# Side-chain substitutions in a minibinder against UreE

The target was urease accessory protein UreE from Shewanella halifaxensis.

Target sequence: MIKLTQILTEVPSVDAKVCLTMVQRTKSRLRIVLEDGQDAGLLLPRGHILHHGSLLSTDDGFVVEVVAAKEQVSTARSDNPTLFAKGCYHLGNRHVPLQVEAGWCRYQHDYVLDEMLIGLGLQVTVENEAFQPEAGAYGGTTGGHSHGDAYDDSLEKASHEHAHGHPHKHEH

Starting binder: GPYKASKEELLDAFDEYMKNGEGPEELKEELKERIKYMQENPDEYKDPSDLEELELMLEYLEEQ

Predicted structure:
């Protein structure tokens, strides 16, 4: 099995490609299959997220390029800039990992989110496309929430007086 | 727990091996023990990715 252990910044050539979904690109240790059918494993340092075009290598210099796989997504569009901004705001308020482009946005398909945006007046299409959400949106799993919302860090500091209110953010 | 090291300690030890290349024999043995326990007690482990992650780490160490 090919063992992918390094993330590179640039290389002269690529030996193989791998198609990975958004969730797969968040994993540091994962069994995968290259486009040519070879078995491989991700064995990367924790704390990194892979993107379309990320370059991985084995210890001995076999190079694999990451391609964002097509997956089931919803794409929401509007020619009205204010309406589009409202749609993105409401998705963001629900902690939905979101790809944002000029005049359209994309999220992993969810019927409830689709109906909300249709009700606002956006055009929503369910399709099979690459999904590359905004940086910082990868902290959540499927289901539209992120880890970044408060952590309740405030609670860990307030135990001696109030349940809230005195998060101590130093050392922690 | 039934383990000498927590899962987080095993992940940290693997990360340290990957950084400095120090001899991994204790880590291999701890991984084998944890993997064996998890395979023998599948009802206690609902997420199959946890076992797969450890198996992949052990496979890599055994090939070095």
């Amino acid at each position: 099995m090919i063992k992918l252990t390094q993330i590179l910044t640039e290389v002269p050539s690529v030996d193989a490609k791998v198609c990975l979904t958004m969730v797969q690109r968040t994993k540091s240790r994962l069994r995968i299959v290259l486009e040519d059918g070879q078995d491989a494993g991700l064995l990367l340092p924790r704390g990194h997220i892979l993107h379309h075009g990320s370059l991985l290598s084995t210890d001995d210099g076999f190079v694999v390029e990451v391609v964002a796989a097509k997956e089931q997504v919803s794409t929401a569009r509007s020619d009205n800039p204010t309406l589009f901004a409202k749609g993105c705001y409401h998705l963001g308020n629900r902690h939905v990992p979101l790809q944002v482009e000029a005049g359209w946005c994309r999220y992993q398909h969810d019927y409830v989110l689709d109906e909300m945006l249709i009700g606002l007046g956006l055009q929503v299409t369910v399709e099979n496309e690459a999904f590359q959400p905004e940086a910082g949106a990868y902290g959540g799993t499927t289901g539209g929430h992120s880890h970044g919302d408060a952590y309740d860090d405030s609670l860990e500091k307030a135990s001696h007086e109030h349940a809230h209110g005195h998060p101590h953010k130093h050392e922690h | 727990g039934p383990y000498k090291a927590s899962k987080e300690e095993l992940l940290d030890a693997f990360d340290e091996y990957m950084k400095n290349g120090e001899g991994p024999e204790e880590l291999k043995e701890e991984l084998k023990e944890r993997i064996k326990y998890m395979q023998e007690n599948p009802d206690e482990y609902k997420d199959p990715s946890d076992l797969e992650e450890l198996e992949l780490m052990l496979e890599y160490l055994e090939e070095q």

All structures and outcomes here were predicted by computer, and none was tested experimentally.

## 1. L11E and Y60F

Our first candidate combined L11E in the binder's first helix with Y60F in its third. The pair was predicted to be tolerated, with no real gain, so the starting design remained the reference, meaning the best design so far.

Binder Leu11 had rested against target Arg46, and glutamate kept that contact while adding a salt bridge. However, binder Glu8 lost its own bridge to the same arginine. At position 60, phenylalanine still met target Lys3 and Leu43, but gave up the tyrosine's contact with Thr5 and its hydrogen bond to Asp59. The binder also shifted, and its N-terminus met the target's histidine-rich tail. Gains and losses may simply have cancelled.

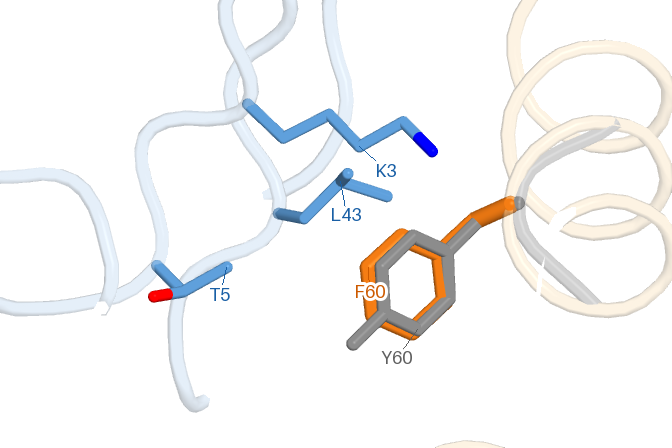
Y60F near target Lys3, Thr5 and Leu43, with the old binder overlaid on the new pose, the old side chain in gray, the new one in orange and target residues in blue. Here and below, any dashes link polar atoms that lie close in one sampled model; a bond that most other predictions lack is treated as absent in the text.

## 2. L11E and E30M

Next, L11E came with E30M in the second helix. This candidate ranked far worse and was dropped.

The binder could no longer be placed reliably on the target, so we had no new contacts to read. Binder Leu11 had touched target Arg46, while binder Glu30 had no stable partner on UreE. Since L11E had been tolerated before, suspicion fell on the methionine, but the contacts offered no explanation.

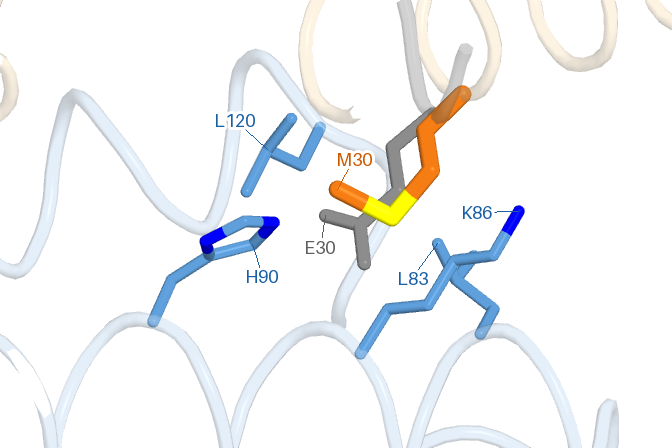
E30M with target Leu83, Lys86, His90 and Leu120, the old binder superimposed on the new pose.

## 3. K4N and Y60F

Here Y60F returned alongside K4N, in a loop near the binder's N-terminus. Together they slightly outperformed the reference in silico, and both were carried forward.

Neither lysine nor asparagine at position 4 made lasting contact with the target. Binder Phe60 lay against target Lys3, Thr5 and Leu43, as tyrosine had, but lacked the hydroxyl needed to bond with Asp59. Although the binder moved, no new contact accounted for the small gain, and we could not assign it to either substitution.

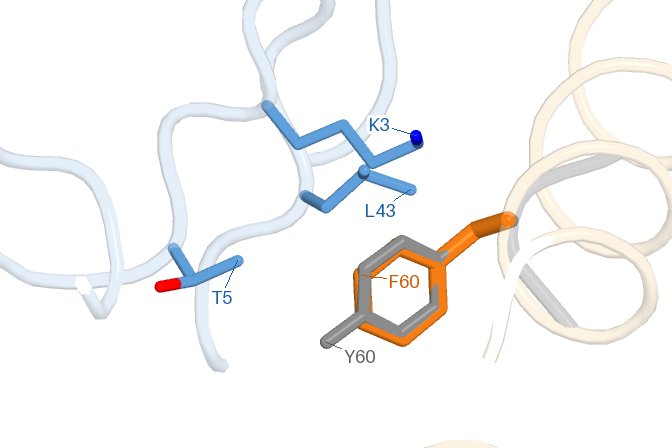
Y60F beside target Lys3, Thr5 and Leu43, with the old binder overlaid on the new pose.

## 4. D12Y and L56V

The fourth candidate carried D12Y in the first helix and L56V in the third. It was predicted to be severely damaging, and the reference stood.

Consider what the original residues had been doing. Binder Asp12 formed a salt bridge with target Arg46, and binder Leu56 nestled among target Met1, Arg29, Leu30, Arg31, Gly41 and Leu43. Tyrosine removed the charge, while the shorter, branched valine offered less reach and suited a helix less well. Either could explain why no convincing complex emerged.

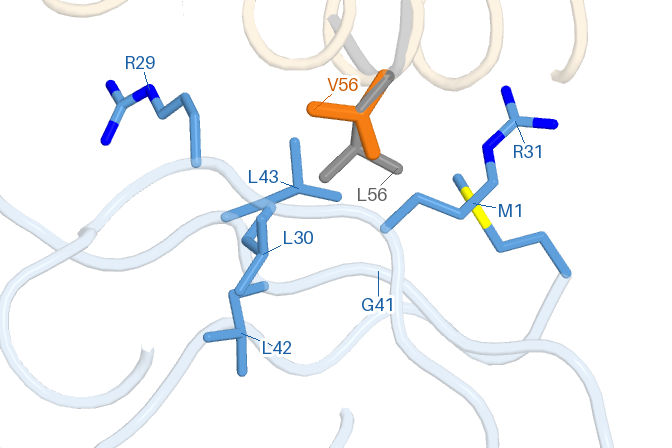
L56V among target Met1, Arg29, Leu30, Arg31, Gly41, Leu42 and Leu43, with the old binder overlaid on the new pose.

## 5. S49Q and M57W

S49Q and M57W, both in the third helix, were predicted to impair binding greatly. Neither was kept.

Binder Ser49 had only grazed target Lys27, whereas binder Met57 had leaned on target Arg29. After the substitutions, the binder's placement became uncertain. A rigid, bulky tryptophan may not have fitted where flexible methionine had, though the glutamine could also have contributed.

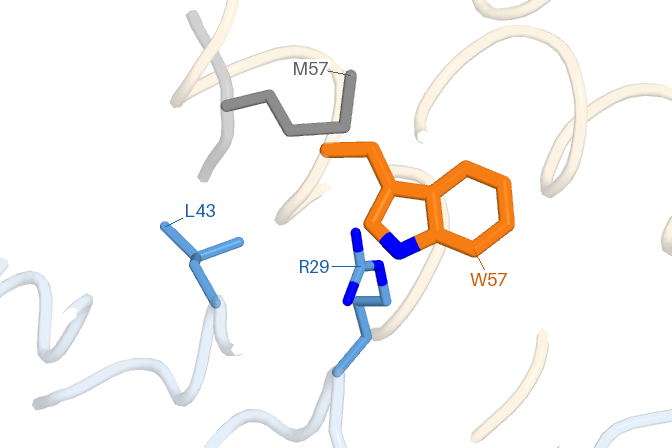
M57W with target Arg29 and Leu43.

## 6. L11Q

Now we came to a single substitution, L11Q. It ranked about level with the reference and was not adopted.

Like leucine, glutamine lay against target Arg46, and its amide added hydrogen bonds to target Arg29 and Asp149. As the binder shifted, its Lys7 reached target Asp149 and its Glu8 reached target His147. Notice that these extra contacts brought no advantage, perhaps because exposed polar groups bond about as readily with water.

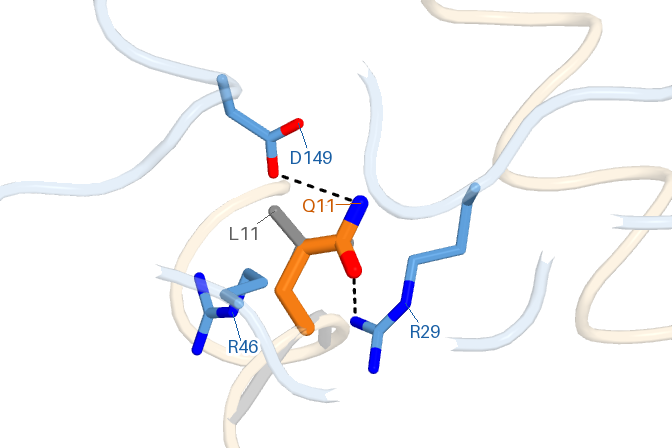
L11Q with target Arg29, Arg46 and Asp149, the old binder superimposed on the new pose.

## 7. L11E

On its own, L11E was predicted to leave binding essentially unchanged, so the reference stayed as it was.

Glutamate again preserved the contact with target Arg46 and added a salt bridge. Again the binder moved and its Glu8 lost that arginine, and this time binder Leu56 also parted from target Arg31. The likely reading was that one salt bridge had merely replaced another.

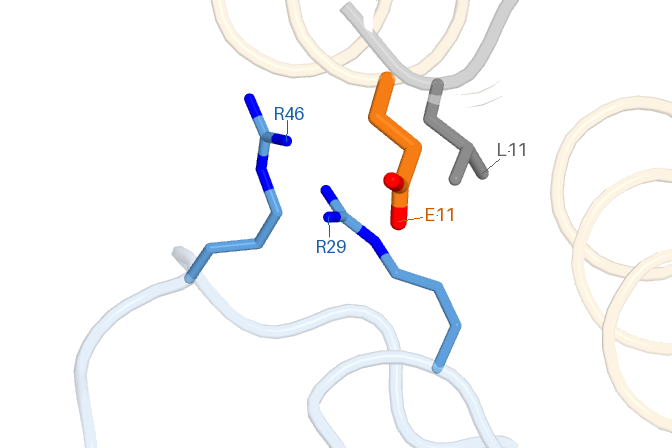
L11E beside target Arg29 and Arg46.

## 8. L11E and M57I

The eighth candidate paired L11E with M57I. This combination was predicted to strengthen binding and became the reference, with K4N and Y60F still in place.

In the repositioned binder, Glu11 added its bridge to target Arg46, and Ile57 took over methionine's contact with target Arg29. The losses seen with L11E alone did not recur. Because only M57I separated this candidate from the previous one, we could credit isoleucine, at least in the presence of Glu11. Its compact, less flexible side chain may have seated the helix better against the arginine's hydrocarbon stem.

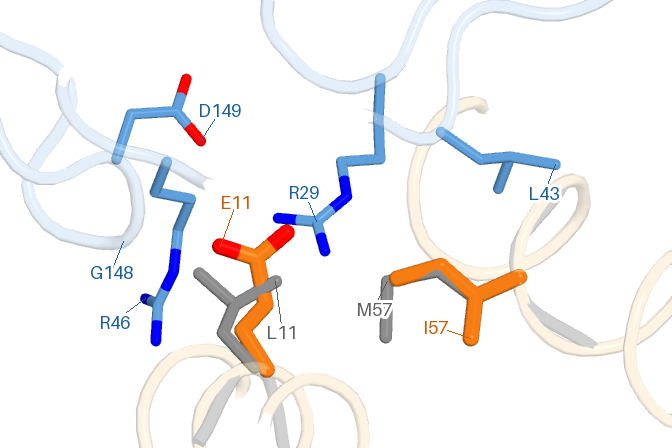
L11E and M57I with target Arg29, Leu43, Arg46, Gly148 and Asp149, the old binder overlaid on the new pose.

## 9. D12Y and E59Y

D12Y and E59Y put tyrosines into the first and third helices. The candidate underperformed in silico by a wide margin and was discarded.

Binder Asp12 and Glu59 had formed salt bridges with target Arg46 and Arg31, respectively. Tyr12 hardly reached its arginine, and Tyr59 settled against target Met1 instead. The binder slid, picking up target Tyr151 but losing contacts made by its Met18, Glu53 and Leu56. Its Lys7 also came near the like charge of target Lys27. Neutral rings seemed poor replacements for acids on this positive surface, though we could not separate their effects.

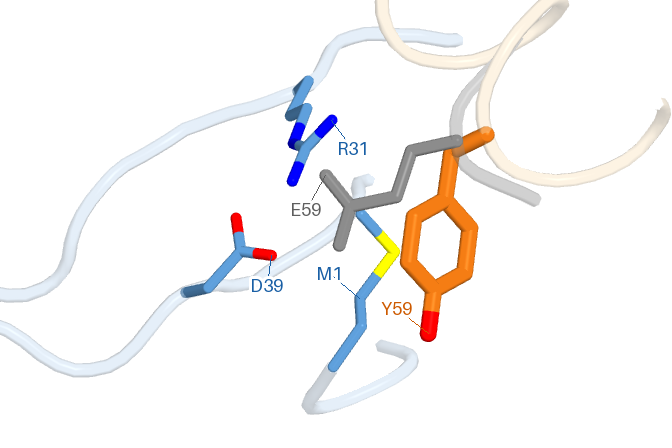
E59Y with target Met1, Arg31 and Asp39, the old binder superimposed on the new pose.

## 10. L56F and F60Y

Then came L56F together with F60Y, which restored the original tyrosine. They were predicted to be tolerated without benefit, and the reference was retained.

Binder Phe56 touched the same target residues as leucine had, suggesting room for a larger hydrophobic group. Binder Tyr60 kept target Lys3 and Leu43 but lost Thr5. With the accompanying shift, binder Met18, Glu53 and Glu63 lost contacts, while others appeared along the target's C-terminal tail. This looked like another even trade.

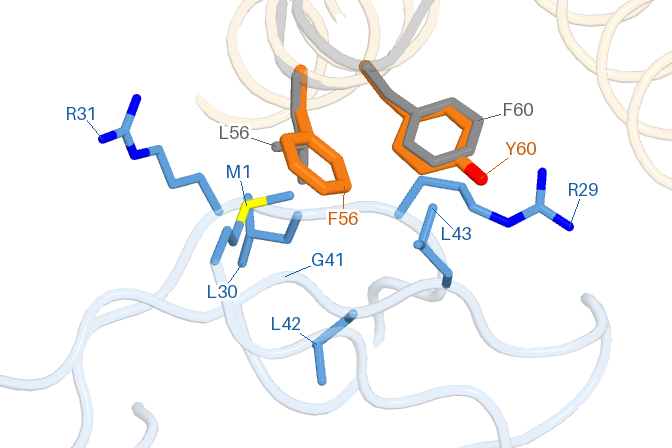
L56F and F60Y with target residues including Met1, Arg29, Arg31 and Leu43, the old binder overlaid on the new pose.

## 11. E11Y and P24D

This candidate joined E11Y to P24D in the second helix. It was predicted to weaken binding and went no further.

Where binder Glu11 had bridged to target Arg46, tyrosine only brushed that residue and Arg29. Binder Leu56 also lost target Arg29, although binder Lys7 and Glu59 gained contacts with target His147 and Met1, respectively. Position 24 had no consistent target contact before or after. The missing salt bridge was thus the more visible explanation, but replacing proline might have affected the binder's fold.

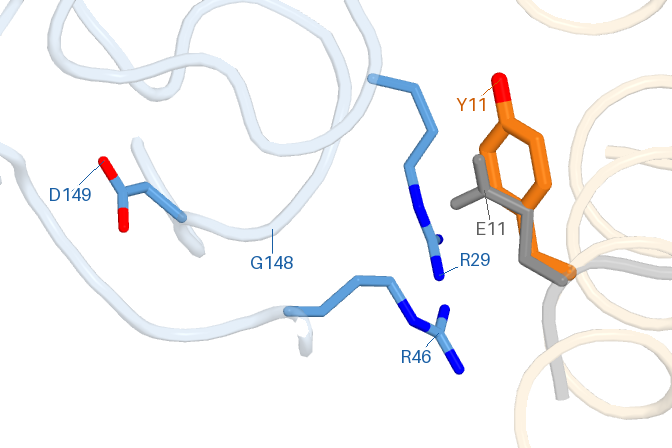
E11Y with target Arg29, Arg46, Gly148 and Asp149.

## 12. E11R

E11R reversed the charge at the same position. It ranked far worse than the reference, which therefore kept its glutamate.

Binder Glu11 had paired with target Arg46, and with arginine in its place, no dependable binding arrangement was found. Here a single substitution was responsible. A long, positive side chain was probably repelled by target Arg46 and Arg29, a problem that leucine, glutamine and glutamate had not posed.

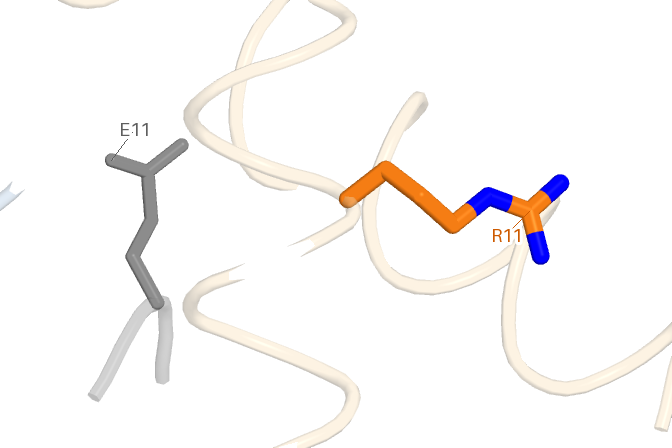
E11R with the old binder overlaid on the new pose and no target residue near enough to be drawn.

## 13. E55Q and F60D

E55Q and F60D changed the third helix. The pair was predicted to be damaging and was set aside.

Binder Glu55 had made only glancing contact with target Arg31, and glutamine had no regular partner. Binder Asp60 kept target Lys3 and Leu43, even gaining a salt bridge and a backbone hydrogen bond with the lysine. Yet both it and binder Met18 lost target Thr5, the methionine moving to target Leu44 and Pro45. An aromatic ring's broad surface may have mattered more here than another charge pair, although F60D was not tried alone.

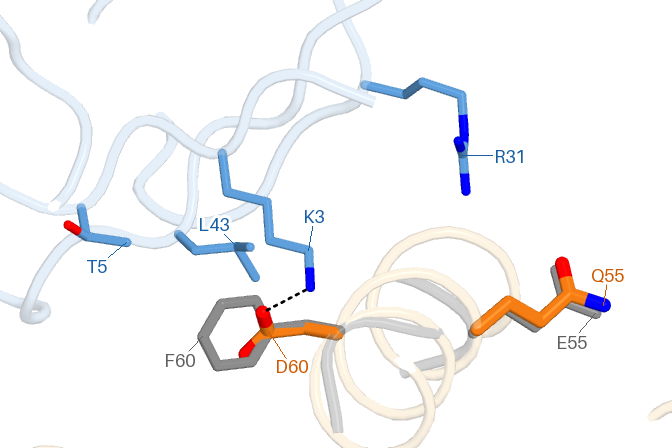
F60D and E55Q with target Lys3, Thr5, Arg31 and Leu43.

## 14. F60Y

F60Y by itself was predicted to be slightly advantageous, and this candidate became the reference.

Tyrosine preserved the ring's contacts with target Lys3, Thr5 and Leu43 and recovered the hydrogen bond to target Asp59. Next door, binder Glu59 gained a salt bridge with target Lys3. These additions plausibly supplied the small gain. Since the opposite substitution had been part of a slight improvement earlier, the preference for the hydroxyl appeared modest and possibly dependent on context.

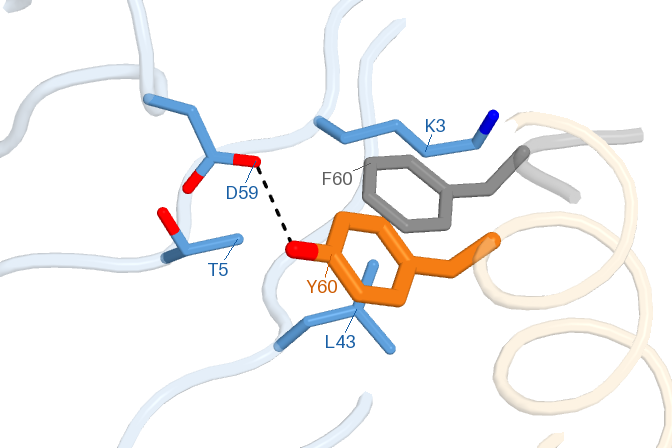
F60Y with target Lys3, Thr5, Leu43 and Asp59.

## What the predictions favored

That last candidate was the best overall, differing from the start by K4N, L11E and M57I. It ranked far better than the starting design, and its interface was predicted with moderate confidence.

Final binder: GPYNASKEELEDAFDEYMKNGEGPEELKEELKERIKYMQENPDEYKDPSDLEELELILEYLEEQ

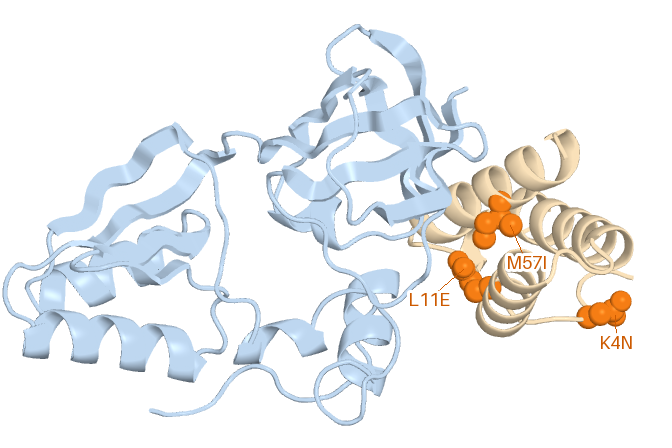
The whole final complex, with the target in pale blue, the binder in pale orange and the side chains changed by K4N, L11E and M57I as orange spheres.

So what did this target want? The predictions favored acidic side chains facing its basic residues. In the final binder's first helix, Asp12 bridged to target Arg46, Asp15 to both Arg29 and Arg46, and Glu11 to Arg29, having paired with Arg46 in earlier models. In the third helix, Glu59 and Glu63 engaged target Lys3, with Glu59 also reaching Arg31.

They also favored well-fitted hydrophobic groups over the target's strands: leucine at binder position 56, where phenylalanine appeared tolerable, isoleucine at 57, and an aromatic ring at 60, narrowly tyrosine. Binder Phe14, Met18 and Glu53 added packing but were never varied.

The clearest thing to avoid was arginine at binder position 11. Paired substitutions also cautioned, less directly, against tyrosine at 11, 12 or 59, valine at 56, tryptophan at 57, aspartate at 60 and methionine at 30. Throughout, a new polar contact counted for little in the predictions when it came at the cost of existing ones.